The target was a cold shock domain-containing protein from Bradyrhizobium. The site lay mostly on its beta strands, with neighbouring loops at the edges, and the binder was a nanobody, numbered here sequentially along its chain. Every structure and binding effect that follows was computed, and none was measured.

The target sequence: MTKIGEVKSWNDERGFGFLRVDGYDIFCHASALPRGTTKLQVGVHVGFEVGINERTGKPMATNVRRIVANQLPVYSRPRPPDRRGVCRRGFTLGACHQ

The starting nanobody: QVQLQESGGGLVQAGGSLRLSCAASGNTLNSLGDGWYRQAPGKEREFVAAILGSGSTRYADSVKGRFTISRDNAKNTVYLQMNSLKPEDTAVYYCASLLLYYWGQGTQVTVSS

Backbone model:
Amino acid sequence: MTKIGEVKSWNDERGFGFLRVDGYDIFCHASALPRGTTKLQVGVHVGFEVGINERTGKPMATNVRRIVANQLPVYSRPRPPDRRGVCRRGFTLGACHQ
Amino acid sequence: QVQLQESGGGLVQAGGSLRLSCAASGNTLNSLGDGWYRQAPGKEREFVAAILGSGSTRYADSVKGRFTISRDNAKNTVYLQMNSLKPEDTAVYYCASLLLYYWGQGTQVTVSS
């Protein structure tokens, strides 16, 4: 199932970043990017699938590809989750969107 | 807000079976994936099983072939069928949702030899 997220952070030196999807952040390693793409710019929108690292059980983005603005489906904009959610380590950006 | 409530834990003899349920309220279980994790005394919490939005399943090596995760979206419930239970499966089992942002309180599974 394809999700649409926004790049919230990217660490080019370490080859990873985080995508914001439905009010939550998901880890994205550079290896999930298309051939020839080694980093993402903060603020761009991407399509991806949710995967899981079977050794650690941690969710991660897979099959990441850039989305042009007119590709955002109406159904991909549910009401944001309540901002009282738990702050996670990968959720250290300003105000926990709790 | 999502609230997760596990049920179905208990005491069972080795070789037995249990079925855990995780009911969600507040929000629906959704395509961000849901999973089961466990923590035995003195050990770190470890991954057990996950079901992705696509319906694809993933399992820790230690439970493959014995445990089955499934989801009923209409009931907003995720299940873990545990067969051929072993004493090393003894732990508190937790369900988690929404990229691990929400966790249940846990249910104890004790497998006696």

In this first baseline, the nanobody's CDR1 touched the target's Val21, and CDR3 spread over Tyr24, Asp25, Ile26 and Pro59. CDR2 and the framework residues Tyr37 and Phe47 together covered the target's Gly51, Ile52, Glu54 and Gly57. All mutations were in the nanobody.

## Candidate 1

We begin in CDR3, with tyrosine 101 to arginine. The tyrosine lay against the target's Tyr24 and hydrogen-bonded to the backbone of Asp25. In predicted binding, this was a step backward from the baseline. Arginine still reached Tyr24, but the hydrogen bond vanished, as did the contacts of the nanobody's Leu32 and Leu98. A flexible chain probably anchored the loop less well than a ring.

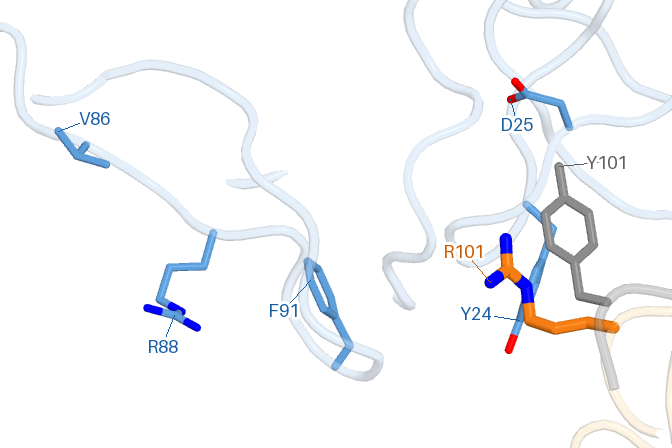
Tyrosine 101 to arginine near Tyr24 and Asp25, with the old side chain gray, the new one orange and target residues blue. Only one of the repeated predictions is pictured each time, with dashes for its possible hydrogen bonds; the text follows the consensus of the predictions, so the two can differ.

## Candidate 2

Leucine 98 to glycine changed another CDR3 residue resting on the target's Tyr24. Applied to the baseline, it was predicted to disfavor binding. Glycine hardly reached the ring, so the likely cost was lost hydrophobic cover, perhaps with a looser loop.

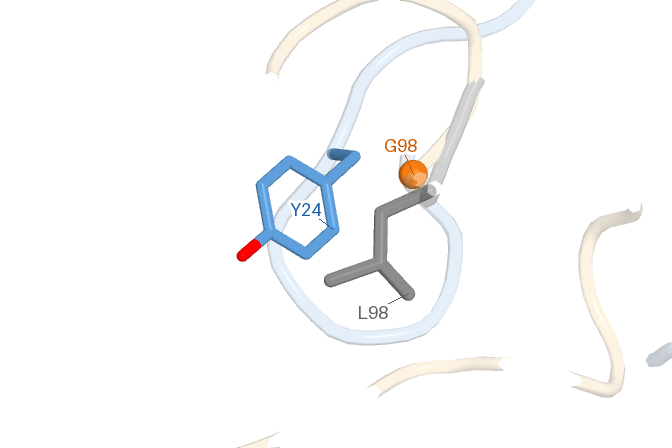
Leucine 98 to glycine, beside the target's Tyr24.

## Candidate 3

Two CDR2 mutations came together, alanine 50 to phenylalanine and arginine 58 to valine. The alanine only grazed the target's Ile52, while the arginine touched Ile52 and formed a salt bridge with Glu54. The pair was expected to strengthen the complex, and it became the baseline.

Phenylalanine now packed against Ile52, and valine kept touching Ile52 and Glu54 without the salt bridge. The nanobody's Leu52 also gained the target's Val50, and its Leu99 gained Tyr24. Better hydrophobic packing plausibly outweighed the lost charge pair, though neither mutation could be credited alone.

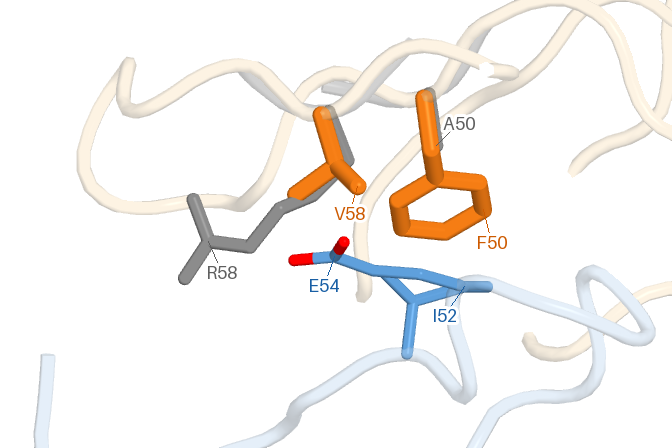
Alanine 50 to phenylalanine and arginine 58 to valine, with the target's Ile52 and Glu54.

## Candidate 4

In CDR1, leucine 32 to aspartate replaced a side chain that sat on the target's Val21. For predicted binding, this was a long step backward. No reliable bound arrangement emerged, possibly because burying a charge against valine is costly.

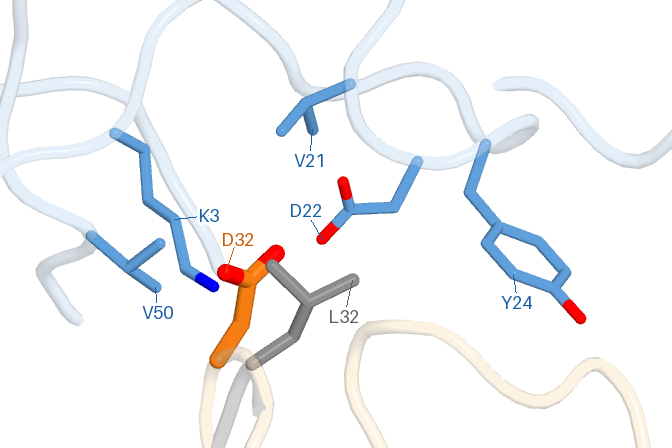
Leucine 32 to aspartate, laid onto the baseline pose near Lys3, Val21 and Asp22.

## Candidate 5

Serine 31 to alanine, in CDR1, was paired with phenylalanine 50 to tyrosine. In the baseline, the serine hydrogen-bonded to the target's Lys3 and Asp22, and the phenylalanine touched Ile52. Together the mutations strongly disfavored modelled binding, leaving the docking uncertain. Either removing the serine's hydroxyl or adding one beside Ile52 could have been responsible.

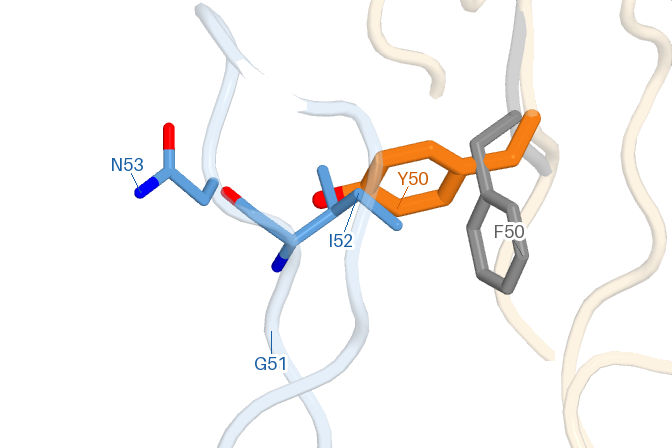
Phenylalanine 50 to tyrosine, overlaid on the baseline pose near Gly51, Ile52 and Asn53.

## Candidate 6

Tyrosine 101 to isoleucine returned to the residue holding the target's Tyr24 and the Asp25 backbone. It was expected to weaken the complex greatly, and the nanobody could not be placed with confidence. Isoleucine offered neither a ring nor a side-chain hydrogen bond, which may explain the loss.

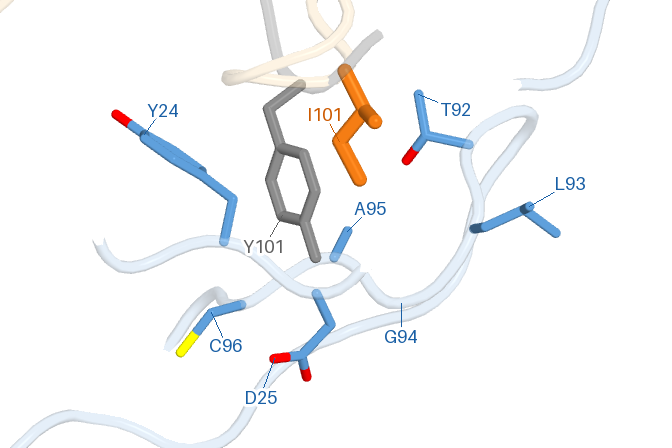
Tyrosine 101 to isoleucine, laid onto the baseline pose near Tyr24 and Asp25.

## Candidate 7

Phenylalanine 50 to asparagine was combined with tyrosine 101 to isoleucine, altering the contacts with the target's Ile52 and with Tyr24 and Asp25. Predicted binding fell far below the baseline, with no dependable pose. Isoleucine had already done that alone, so we learned little about asparagine.

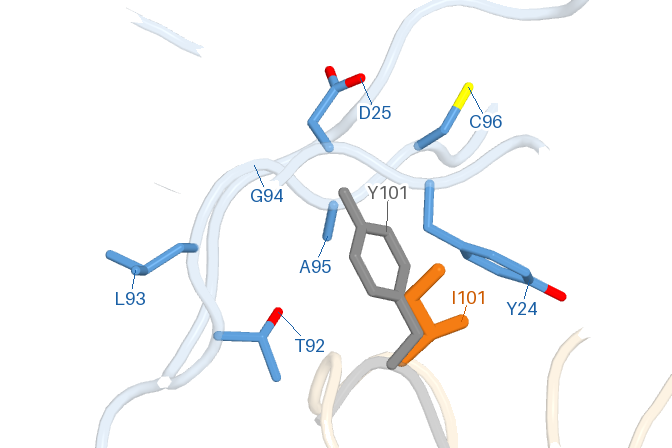
Tyrosine 101 to isoleucine in this double mutant, overlaid on the baseline pose near Tyr24 and Asp25.

## Candidate 8

Next door in CDR3, tyrosine 102 to phenylalanine removed the hydroxyl from another ring touching the target's Tyr24. The mutation was roughly binding-neutral in the prediction, and the baseline kept its tyrosine. Phenylalanine made the same contact, suggesting that this hydroxyl contributed little.

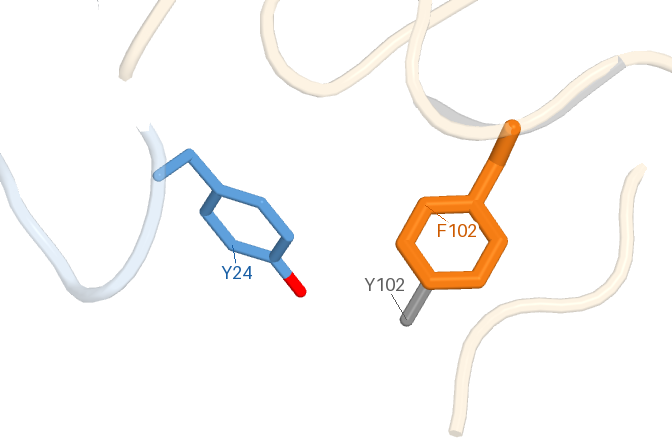
Tyrosine 102 to phenylalanine, beside the target's Tyr24.

## Candidate 9

Leucine 32 to tyrosine came with leucine 100 to serine, in CDR3. These leucines had touched the target's Val21 and Pro59, respectively. The complex was expected to be much weaker, and no trustworthy pose was found. Extra bulk at one position or lost nonpolar surface at the other might have accounted for it.

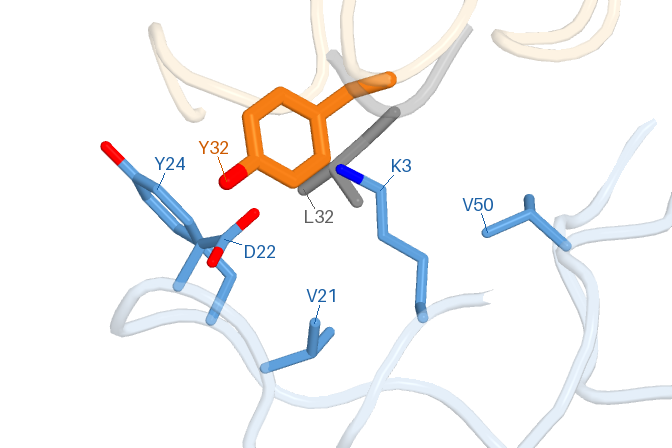
Leucine 32 to tyrosine, laid onto the baseline pose near Lys3, Val21 and Tyr24.

## Candidate 10

Leucine 32 to isoleucine put an isomer in place of the residue on the target's Val21. In modelled binding, it was a large step backward, without a convincing docked structure. Size and hydrophobicity had hardly changed, so side-chain shape seemed to matter here, isoleucine branching closer to the backbone.

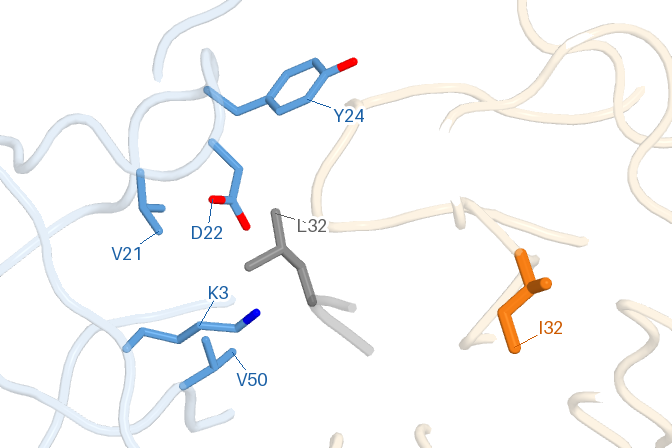
Leucine 32 to isoleucine, overlaid on the baseline pose near Lys3, Val21 and Tyr24.

## Candidate 11

Glycine 53 to proline changed a CDR2 residue that only brushed the target's Met1. Applied to the baseline, it was predicted to favor binding, and it was carried forward with Phe50 and Val58.

Proline nestled against the target's Met1, Lys3 and Val50. The nanobody's Leu32 gained Tyr24, while its Ser31 lost a side-chain hydrogen bond to Lys3. The proline ring probably filled vacant space, and it may also have stiffened the loop.

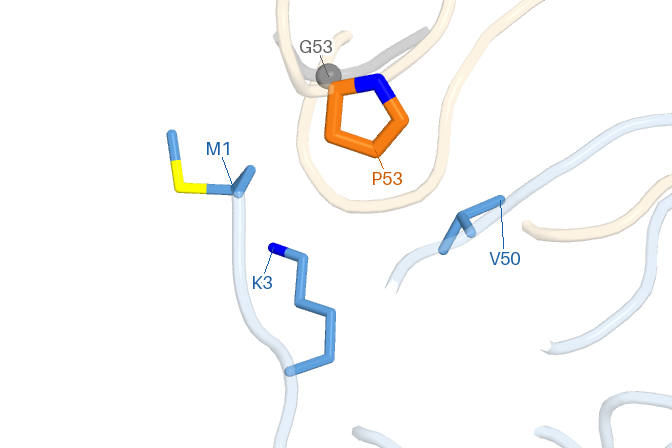
Glycine 53 to proline, with the target's Met1, Lys3 and Val50.

## Candidate 12

Leucine 32 to tryptophan was joined by leucine 100 to histidine. By now Leu32 touched the target's Lys3, Val21 and Tyr24, and Leu100 still rested on Pro59. The pair was expected to weaken the complex severely, and its placement was unresolved. Tryptophan may have been too large or histidine too polar.

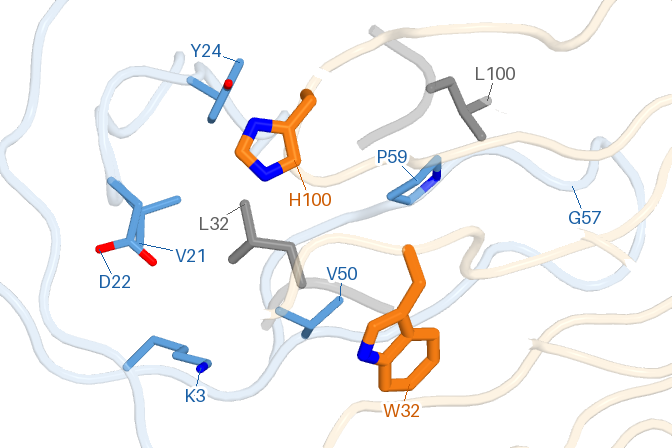
Leucine 32 to tryptophan and leucine 100 to histidine, laid onto the baseline pose near Val21, Tyr24 and Pro59.

## Candidate 13

Phenylalanine 50 to leucine replaced a ring that now spanned the target's Ile52 and Pro59. Predicted binding took a large step backward, and no pose was credible. Hydrophobicity alone was apparently insufficient, and the broad ring likely fitted better. Still, the starting design had docked with alanine here, so contacts did not explain the whole drop.

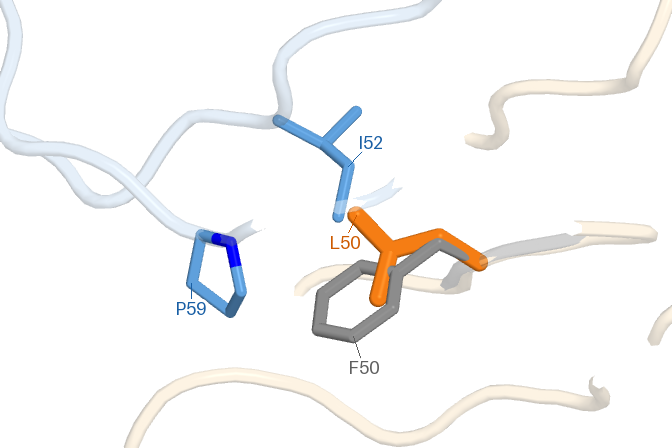
Phenylalanine 50 to leucine, overlaid on the baseline pose near Ile52 and Pro59.

## Candidate 14

Tyrosine 101 to phenylalanine took only the hydroxyl from the residue contacting the target's Tyr24 and Asp25. This was predicted to disfavor binding heavily, and the model settled on no clear complex. Because the ring remained, the result pointed to the hydroxyl and its likely bond to the Asp25 backbone. The same mutation at position 102 had made little difference.

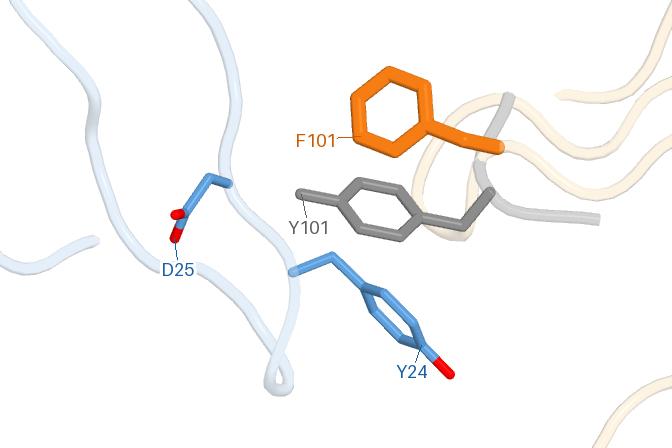
Tyrosine 101 to phenylalanine, laid onto the baseline pose near Tyr24 and Asp25.

## Candidate 15

Leucine 32 to valine accompanied leucine 52 to phenylalanine, in CDR2. The first leucine met the target's Lys3, Val21 and Tyr24, and the second met Val50 and Gly51. A much weaker complex was expected, with no secure docking. Valine branches early, like isoleucine, and phenylalanine may have crowded the target's strand, but their effects could not be separated.

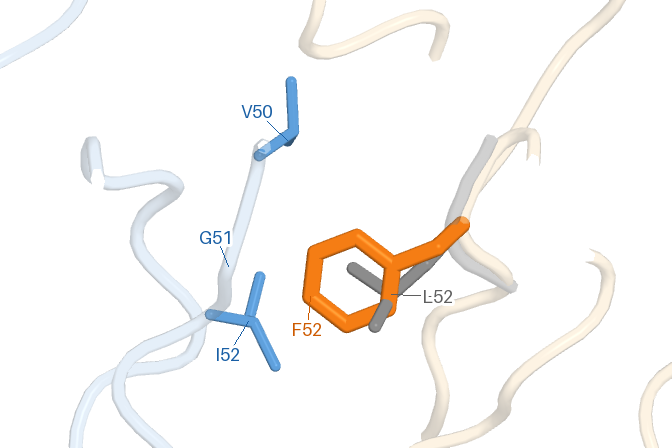
Leucine 52 to phenylalanine, overlaid on the baseline pose near Val50, Gly51 and Ile52.

## Candidate 16

Phenylalanine 50 to alanine restored a starting residue, alongside tyrosine 101 to glutamine. The phenylalanine had covered the target's Ile52 and Pro59, and the tyrosine had held Tyr24 and Asp25. For computed binding, this was a major step backward.

Alanine scarcely reached Ile52, and glutamine touched Tyr24 without bonding to Asp25. The nanobody's Leu98 and Leu100 also lost their contacts. New hydrogen bonds, from its Ser31 to Asp22 and its Tyr102 to Tyr24, apparently could not compensate.

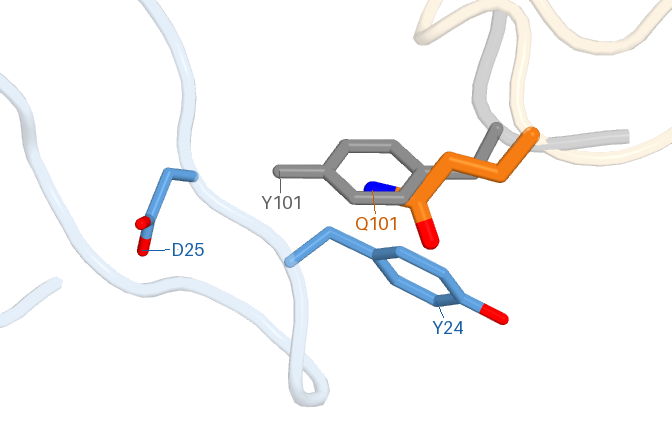
Tyrosine 101 to glutamine, with the target's Tyr24 and Asp25.

## Candidate 17

Leucine 32 to tyrosine returned, this time with valine 58 to arginine. The leucine had touched the target's Lys3, Val21 and Tyr24, and the valine Ile52 and Glu54. Applied to the baseline, the pair disfavored predicted binding.

Arginine restored the Glu54 salt bridge, and tyrosine kept Lys3 and Val21 while hydrogen-bonding to Asp22. However, the nanobody's residues 32, 98 and 99 all left Tyr24, and its Pro53 left Lys3. A larger residue could therefore be accommodated at 32, but the polar gains seemed not to repay the lost packing.

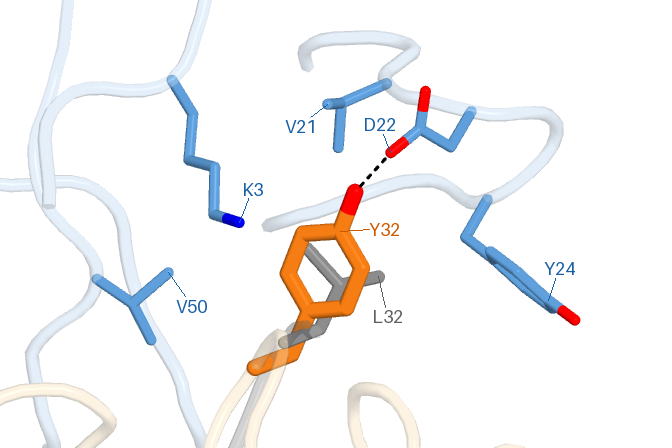
Leucine 32 to tyrosine, near the target's Lys3, Val21, Asp22 and Tyr24.

## Candidate 18

Proline 53 to asparagine replaced the ring lying against the target's Met1, Lys3 and Val50. It was expected to weaken the complex substantially. Asparagine only skimmed Met1 and Lys3, and in CDR3, Leu99 lost the target's Tyr24 and Tyr101 lost its bond to Asp25. Those distant changes suggested that proline helped seat the whole nanobody.

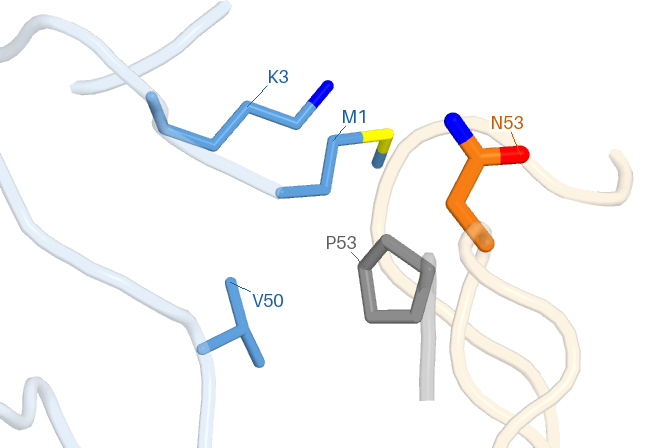
Proline 53 to asparagine, with the target's Met1, Lys3 and Val50.

## What the predictions favored

The best design overall was candidate 11, carrying alanine 50 to phenylalanine, glycine 53 to proline and arginine 58 to valine. Its interface was modelled with confidence, and its predicted binding was far better than the starting nanobody's.

Its sequence: QVQLQESGGGLVQAGGSLRLSCAASGNTLNSLGDGWYRQAPGKEREFVAFILPSGSTVYADSVKGRFTISRDNAKNTVYLQMNSLKPEDTAVYYCASLLLYYWGQGTQVTVSS

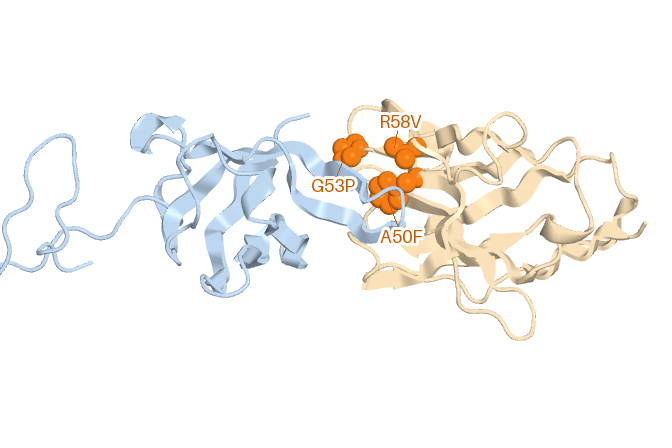
The whole final complex, with the target pale blue, the nanobody pale orange and side chains differing from the start as orange spheres.

The predictions favored close, largely hydrophobic packing, secured by a well-placed hydrogen bond. Around the target's Tyr24, that meant leucines at nanobody positions 32 and 98, either aromatic ring at 102, and tyrosine at 101, with its hydroxyl available for the Asp25 backbone. In CDR2, they favored phenylalanine at 50 over the target's Ile52 and Pro59, alongside valine at 58, and proline at 53 against Met1, Lys3 and Val50. The nanobody's Tyr37, Phe47, Leu52, Leu99 and Leu100 completed the surface, though none was tested alone.

The predictions argued against charge or early branching at 32, shrinking 98 or 50, removing the hydroxyl at 101, and putting a flexible polar residue at 53. Above all, they discouraged trading away packing for extra salt bridges or hydrogen bonds.